Antibody Fv substitutions against a Campylobacter colicin immunity domain-containing protein

A helical tyrosine, met by both antibody chains, is the landmark of this site on a colicin immunity domain-containing protein from Campylobacter. Around it lie acidic side chains, a cluster of phenylalanines and a polar stretch of helix. Every complex described here is a computed model, and every binding outcome is a prediction drawn from such models, not a measurement.

Target sequence: MMILLNTINGSSFVIYNNFLTLMKDFANDKIDASTYQTQFFKLLHKNDGFFNNYYDVMQSLFYDVEEYCPIKELRNAGEIDEIALKNSTINTLNQIKP

Starting Fv: VH: QVQLQQSGAELVRPGASVTLSCKASGYGSTILFMHWVKQTPVHGLEWIGTIILLVGGAAYNQKFKGKAILTAGKSSSTAYMELRSLTSEDSAVYYCTGRLKGLTYWGQGTLVTVSA VL: DVVMTQTPLSLPVSLGDQASISCRSSQSLQNSNGIYRLHWYLQKPGQSPNLLIYKLSNRASGVPDRFSGSGSGTDFTLKISRVEAEDLGVYFCSQDLFSPDTFGGGTKLEIK

The predicted pose of the binder on its target:
Amino acid sequence: MMILLNTINGSSFVIYNNFLTLMKDFANDKIDASTYQTQFFKLLHKNDGFFNNYYDVMQSLFYDVEEYCPIKELRNAGEIDEIALKNSTINTLNQIKP
Amino acid sequence: QVQLQQSGAELVRPGASVTLSCKASGYGSTILFMHWVKQTPVHGLEWIGTIILLVGGAAYNQKFKGKAILTAGKSSSTAYMELRSLTSEDSAVYYCTGRLKGLTYWGQGTLVTVSA
Amino acid sequence: DVVMTQTPLSLPVSLGDQASISCRSSQSLQNSNGIYRLHWYLQKPGQSPNLLIYKLSNRASGVPDRFSGSGSGTDFTLKISRVEAEDLGVYFCSQDLFSPDTFGGGTKLEIK
């Protein structure tokens, strides 16, 4: 379940308790890629069991979250942009919902 | 630079267990996945499993379930692999590998010799 | 599991020759973004494997431009334009798109 907190520097700060909700909100443009990346790692650190239950599809998504770089000029060939990260997230959601 | 340091060579008897370690250090000490790989002349390189260092969760190649147990140290910089009920088929070089920003780093390898 | 098949098993060369190593996978290694998760490693004698090429065609840091990777679908090639003595060893392809990660059987690059 998402918990909305007051912003740092005037932006809304969002805390997530659930991988599925986080992924859906990013896929639906409710949060940006930097927020998604940060909250993805926080959820992974909490270890709620979802990641391990879906390890075979979540591992590929995790690699893409780790490889996301927001700044094109700093992005190396092994890194991806927000469009690629969103596509990977949508693909993963489709595999979880068969 | 990211460095993975593995524990030293092991000479062990059949039926025993052994625990290998792998410590990540250097600028890339935030490696989140640590993989273990077995190398033998007969089977080449085989992925054993992965430990998620920050959370301690592990995933295994089905072939190695029950043989290998992966754990993480409290500091989230060290991975451990226990090999149980050793046989001569477990004699191999074992590597840890870590990933950071799409790049893969390998430890130096640990030779395990199982001998009566 | 995704099977990775390398050919040849042994590749004898003279220094300065071009070398070409093939890797085939039992499934396409292209992800939903069009990226191939196919990697190459070199294991020099007495050493651990080291990353050479990642994501089909990207050279790891410090890898000379005489190394190139290419391919599509299930067919992949590593080329060395002018073999040097430091290039000798065993080359492995690998994939990490599908669990479990799998490796090719290796190609030994050696002097004639």

HC and LC mark the antibody's heavy and light chains, each numbered sequentially. Every round is compared with the template, the best design up to that point.

1. HC T50K changes a CDR-H2 threonine that only grazes target Tyr55. Computed binding goes down. The lysine lies against target Tyr55 and Gln59 and hydrogen-bonds to the latter, but LC Asp96 loses its contact with the central tyrosine, target Tyr63. That loss, or the cost of burying a charge, may outweigh the new contacts.

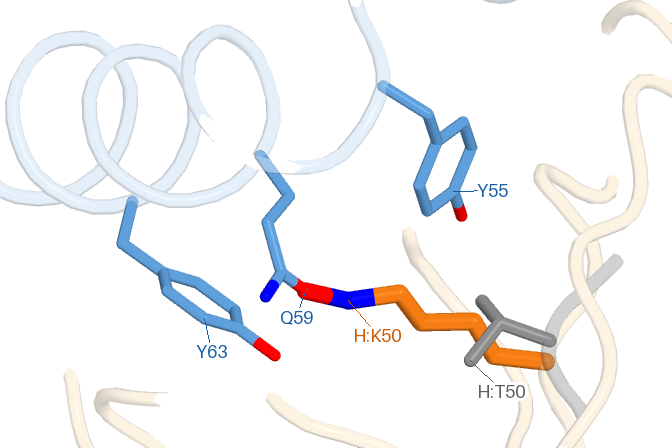
HC T50K is shown with the old side chain in gray, the new one in orange, and target Tyr55, Gln59 and Tyr63 in blue. Each close-up shows one of several predicted models, with close polar atoms joined by dashes; the text follows the consensus of the predictions, so the two can differ.

2. HC L32N/T50E changes the same threonine along with a CDR-H1 leucine that rests on target Phe41 and Phe62. The pair is expected to reduce affinity sharply. No reliable binding mode emerges. Asparagine plausibly suits the aromatic patch poorly, but its effect cannot be separated from that of the glutamate.

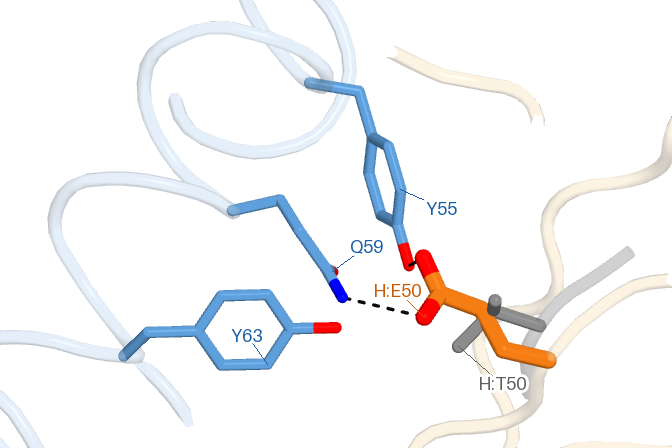
HC T50E is shown with target Tyr55, Gln59 and Tyr63.

3. LC S32D/D96P replaces a CDR-L1 serine touching target Asn91 and the CDR-L3 aspartate against target Tyr63. Computed binding falls steeply, and the model cannot place the antibody with confidence. Proline could distort its loop, or the new carboxylate could be unwelcome on an acidic target.

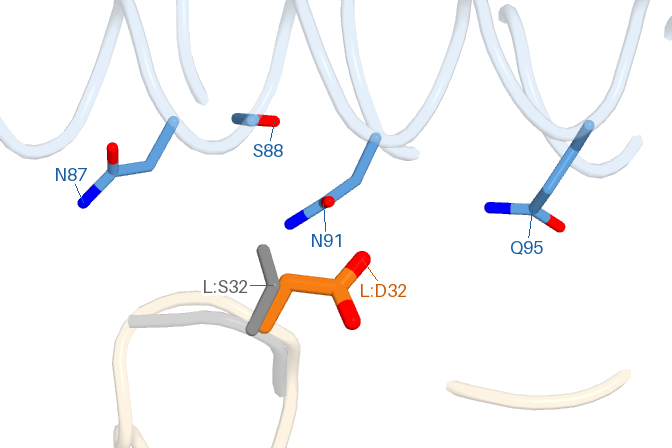
LC S32D appears beside target Asn87, Ser88 and Asn91.

4. LC N33T alters a CDR-L1 asparagine that sits against target Ala84 and hydrogen-bonds to that residue's backbone and to target Asn87. A large loss of affinity is predicted. The pose is uncertain, but a shorter, branched side chain probably cannot reproduce those bonds.

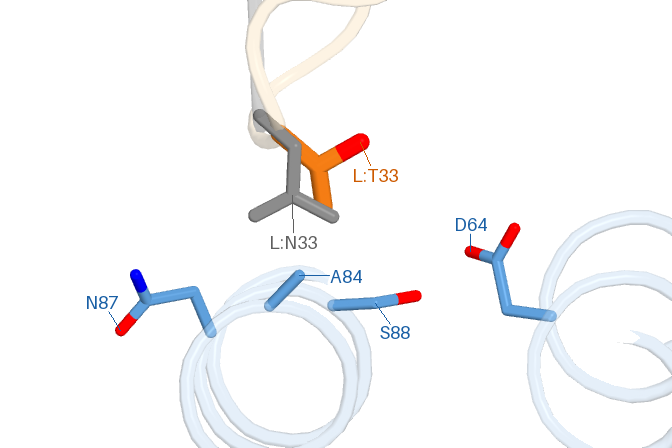
LC N33T is drawn with target Asp64, Ala84, Asn87 and Ser88.

5. LC N33D turns the amide that engages target Ala84 and Asn87 into a carboxylate. Computed binding drops far below the template's, with no dependable pose. Aspartate keeps the shape but cannot donate a hydrogen bond to a backbone carbonyl, and nearby target Asp64 may repel it.

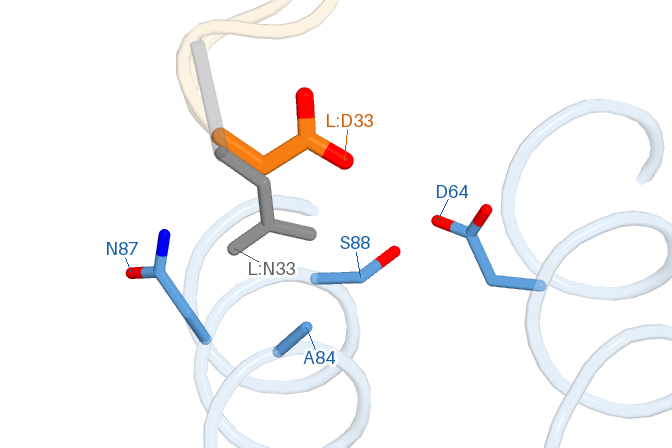
LC N33D is laid onto the template's pose, near target Asp64, Ala84 and Asn87.

6. HC V55I adds one carbon to a CDR-H2 valine that leans on target His45. Predicted affinity is essentially unchanged, and the valine stays. Isoleucine meets the same histidine, so the extra bulk seems to find nothing useful to do.

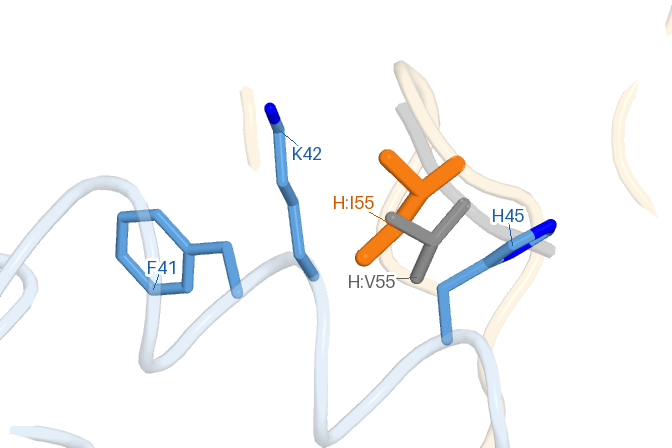
HC V55I is shown near target Phe41, Lys42 and His45, with the template laid onto the new pose.

7. HC G102E gives a side chain to a CDR-H3 glycine in glancing contact with target Glu67 and Gly78. This is expected to reduce affinity greatly. No convincing complex is found. There may be little room here, and the substitution would also bring two glutamates together.

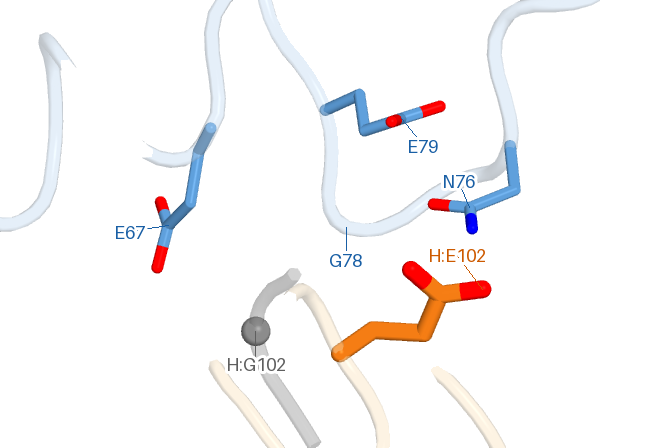
HC G102E is laid onto the template's pose, beside target Glu67, Gly78 and Glu79.

8. LC N33M puts a flexible, nonpolar side chain in place of the asparagine bonded to target Ala84 and Asn87. Computed binding goes down by a wide margin. The geometry is unresolved, though the likely lesson is that hydrophobic contact cannot stand in for the amide's hydrogen bonds.

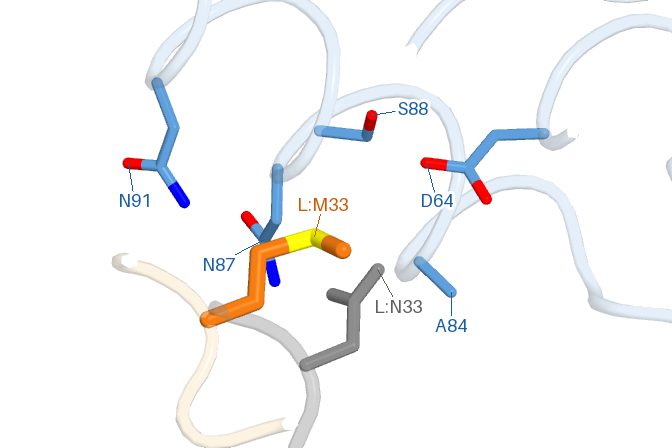
LC N33M appears with target Ala84, Asn87, Ser88 and Asn91.

9. LC S32K/S99K replaces two serines, the first touching target Asn91 and the second, in CDR-L3, touching target Asp56. The prediction is much weaker binding, without a trustworthy pose. Lysine might seem a natural partner for the aspartate, but one or both long side chains may not fit.

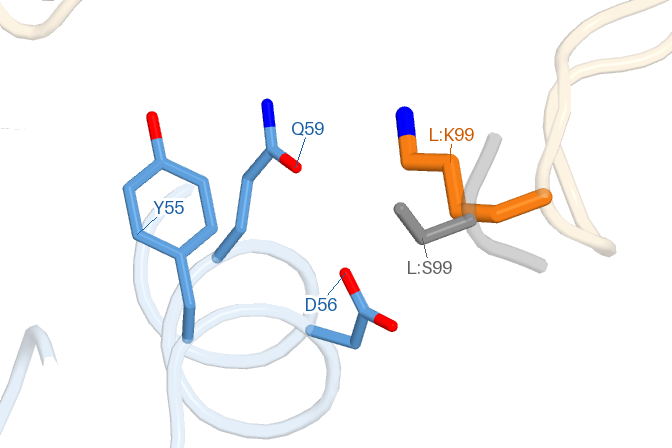
LC S99K is drawn with target Tyr55, Asp56 and Gln59.

10. LC Y54N removes a framework ring that lies over target loop residues Ala77 and Gly78. Computed binding holds level, so the template is kept. The asparagine only brushes target Gly78, while HC Thr50 settles against target Tyr55. Either the ring contributes little or the gain elsewhere offsets its loss.

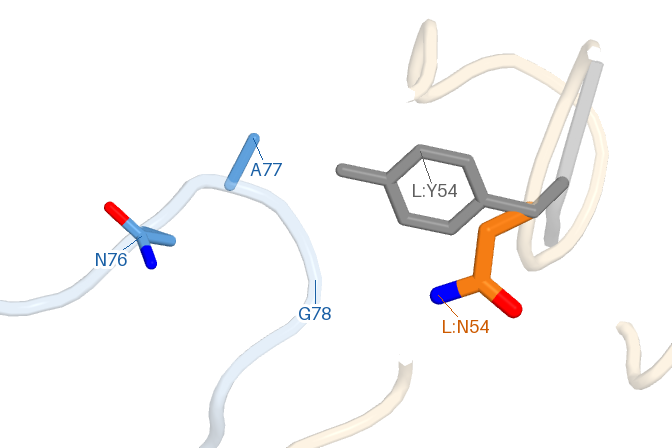
LC Y54N is shown beside target Asn76, Ala77 and Gly78.

11. LC K55R changes a CDR-L2 lysine that forms a salt bridge with target Glu67, contacts target Gly78 and hydrogen-bonds to its backbone. Affinity is expected to fall severely. With no secure pose the reason is a guess, but the broad guanidinium may not fit where a compact ammonium group serves both partners.

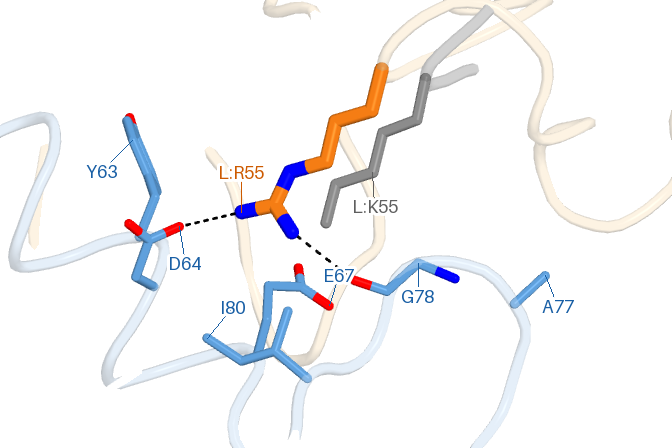
LC K55R appears among target Tyr63, Asp64, Glu67 and Gly78.

12. LC N33Q lengthens by one methylene the side chain that bonds to target Ala84 and Asn87. Computed binding goes down heavily, and the antibody's placement is again uncertain. Having an amide is apparently insufficient unless it is held at the asparagine's distance from the backbone.

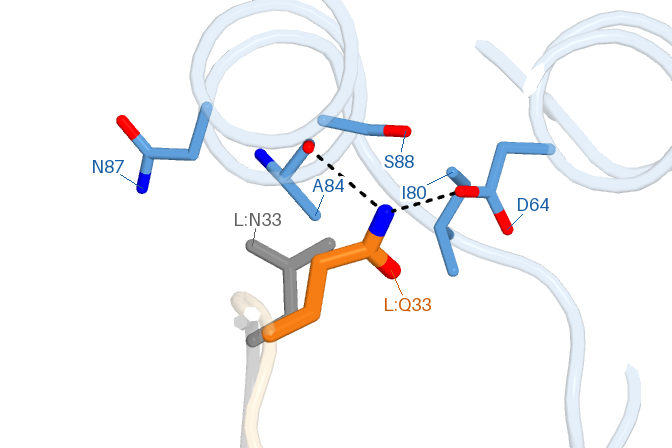
LC N33Q is drawn with target Ile80, Ala84, Asn87 and Ser88.

13. HC G56D/LC D96T changes a CDR-H2 glycine with no persistent target contact and the aspartate against target Tyr63. The pair is expected to enhance affinity, and this design becomes the template. LC Thr96 keeps the tyrosine contact, and HC Asp56 finds no stable partner. LC Arg37, already paired with target Glu67, gains a salt bridge to target Asp64. Removing the LC carboxylate may free that arginine, although neither substitution is tested alone.

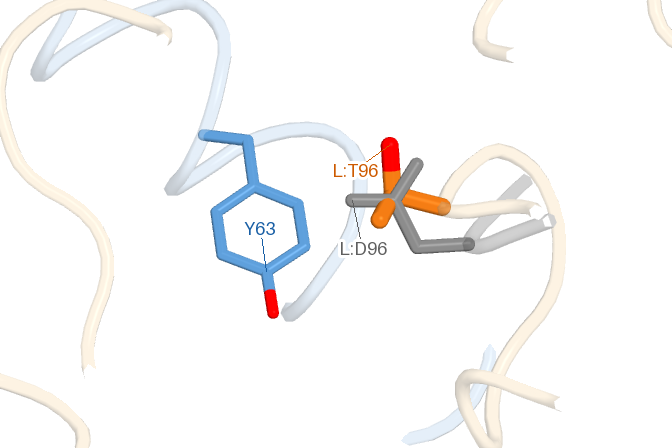
LC D96T is shown against target Tyr63.

14. LC S32F places an aromatic ring where serine touches target Asn91. There is no appreciable change in computed binding, and serine is retained. Phenylalanine reaches target Asn87 as well as Asn91, which suggests that this polar surface has room for a ring but offers it little reward.

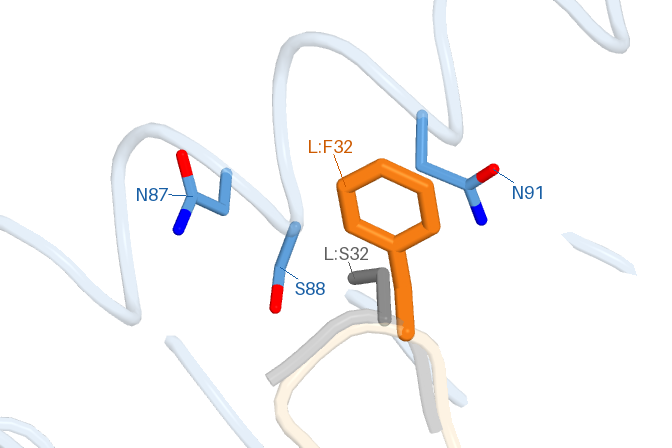
LC S32F appears with target Asn87, Ser88 and Asn91.

15. HC V55S replaces a valine that, in the current template, contacts target Leu44, His45 and Asn47 and makes a backbone hydrogen bond to the last. Computed binding goes up, and the substitution is carried forward. Serine keeps only a contact with target Asn47, so the contacts do not explain the gain. A small polar residue may simply sit more comfortably here than valine or isoleucine.

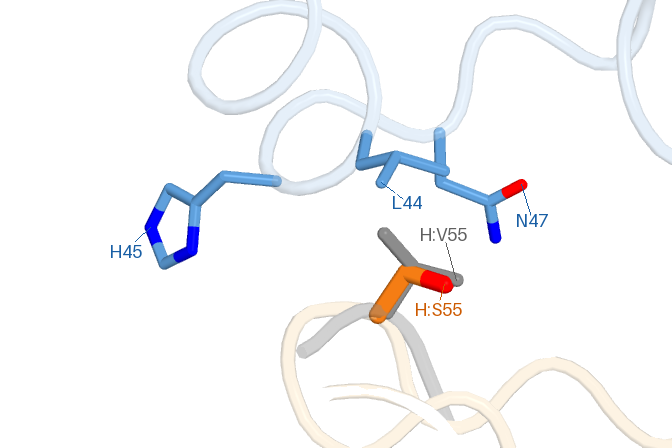
HC V55S is drawn with target Leu44, His45 and Asn47.

16. HC I52V trims one carbon from a CDR-H2 isoleucine resting on target Phe51. It is expected to enhance affinity and joins the template. Valine still meets the phenylalanine, and new packing appears between HC His35 and target Tyr63, HC Trp47 and target Tyr55, and HC Ala59 and target Phe51. In exchange, HC His35 loses its hydrogen bond to target Tyr63, HC Leu32 leaves target Phe62, and HC Leu54 leaves target His45. The smaller side chain probably lets the heavy chain reseat against the aromatic surface.

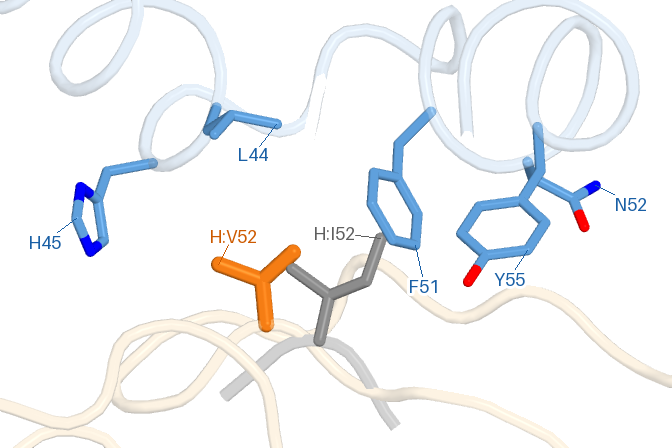
HC I52V is shown with target Leu44, Phe51 and Tyr55.

The best design overall comes from round 16 and carries HC I52V/V55S/G56D with LC D96T. Its computed binding is far above that of the starting Fv, and its interface is modeled with confidence.

Final Fv: VH: QVQLQQSGAELVRPGASVTLSCKASGYGSTILFMHWVKQTPVHGLEWIGTIVLLSDGAAYNQKFKGKAILTAGKSSSTAYMELRSLTSEDSAVYYCTGRLKGLTYWGQGTLVTVSA VL: DVVMTQTPLSLPVSLGDQASISCRSSQSLQNSNGIYRLHWYLQKPGQSPNLLIYKLSNRASGVPDRFSGSGSGTDFTLKISRVEAEDLGVYFCSQTLFSPDTFGGGTKLEIK

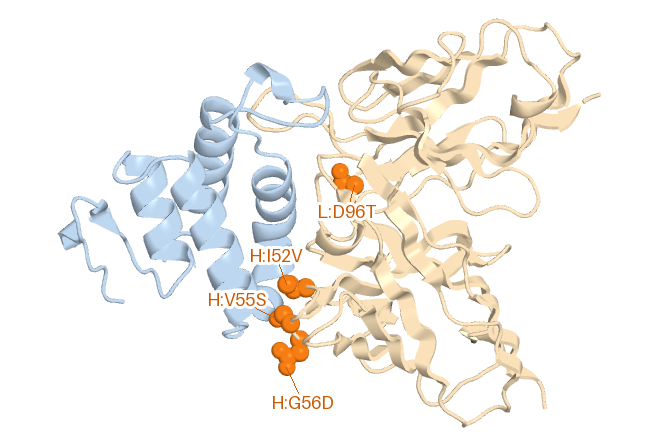
The whole final complex has the target in pale blue, the antibody in pale orange, and the side chains that differ from the start as orange spheres.

The predictions favor a binder that meets this target's aromatic surface with hydrophobic side chains. HC Leu32, Phe33, Val52 and Ala59 together cover target Phe41, Leu44, Phe51, Tyr55 and Phe62, and CDR-H2 does best with compact residues, valine at HC 52 and serine at HC 55. Target Tyr63 is surrounded by HC His35 and Arg99 and LC Arg37, Thr96 and Asp101, with the neutral threonine supported only in combination with HC Asp56.

The polar side appears to demand precise geometry. The models favor asparagine at LC 33 for target Ala84, Asn87 and Ser88, and lysine at LC 55 for target Glu67 and Gly78, while LC Arg37 bridges target Asp64 and Glu67. They argue against replacing that asparagine or lysine even with a close relative, against lysine at HC 50, and against glutamate in place of HC Gly102. Added hydrophobic bulk at LC 32 or HC 55 is tolerated but brings no predicted gain.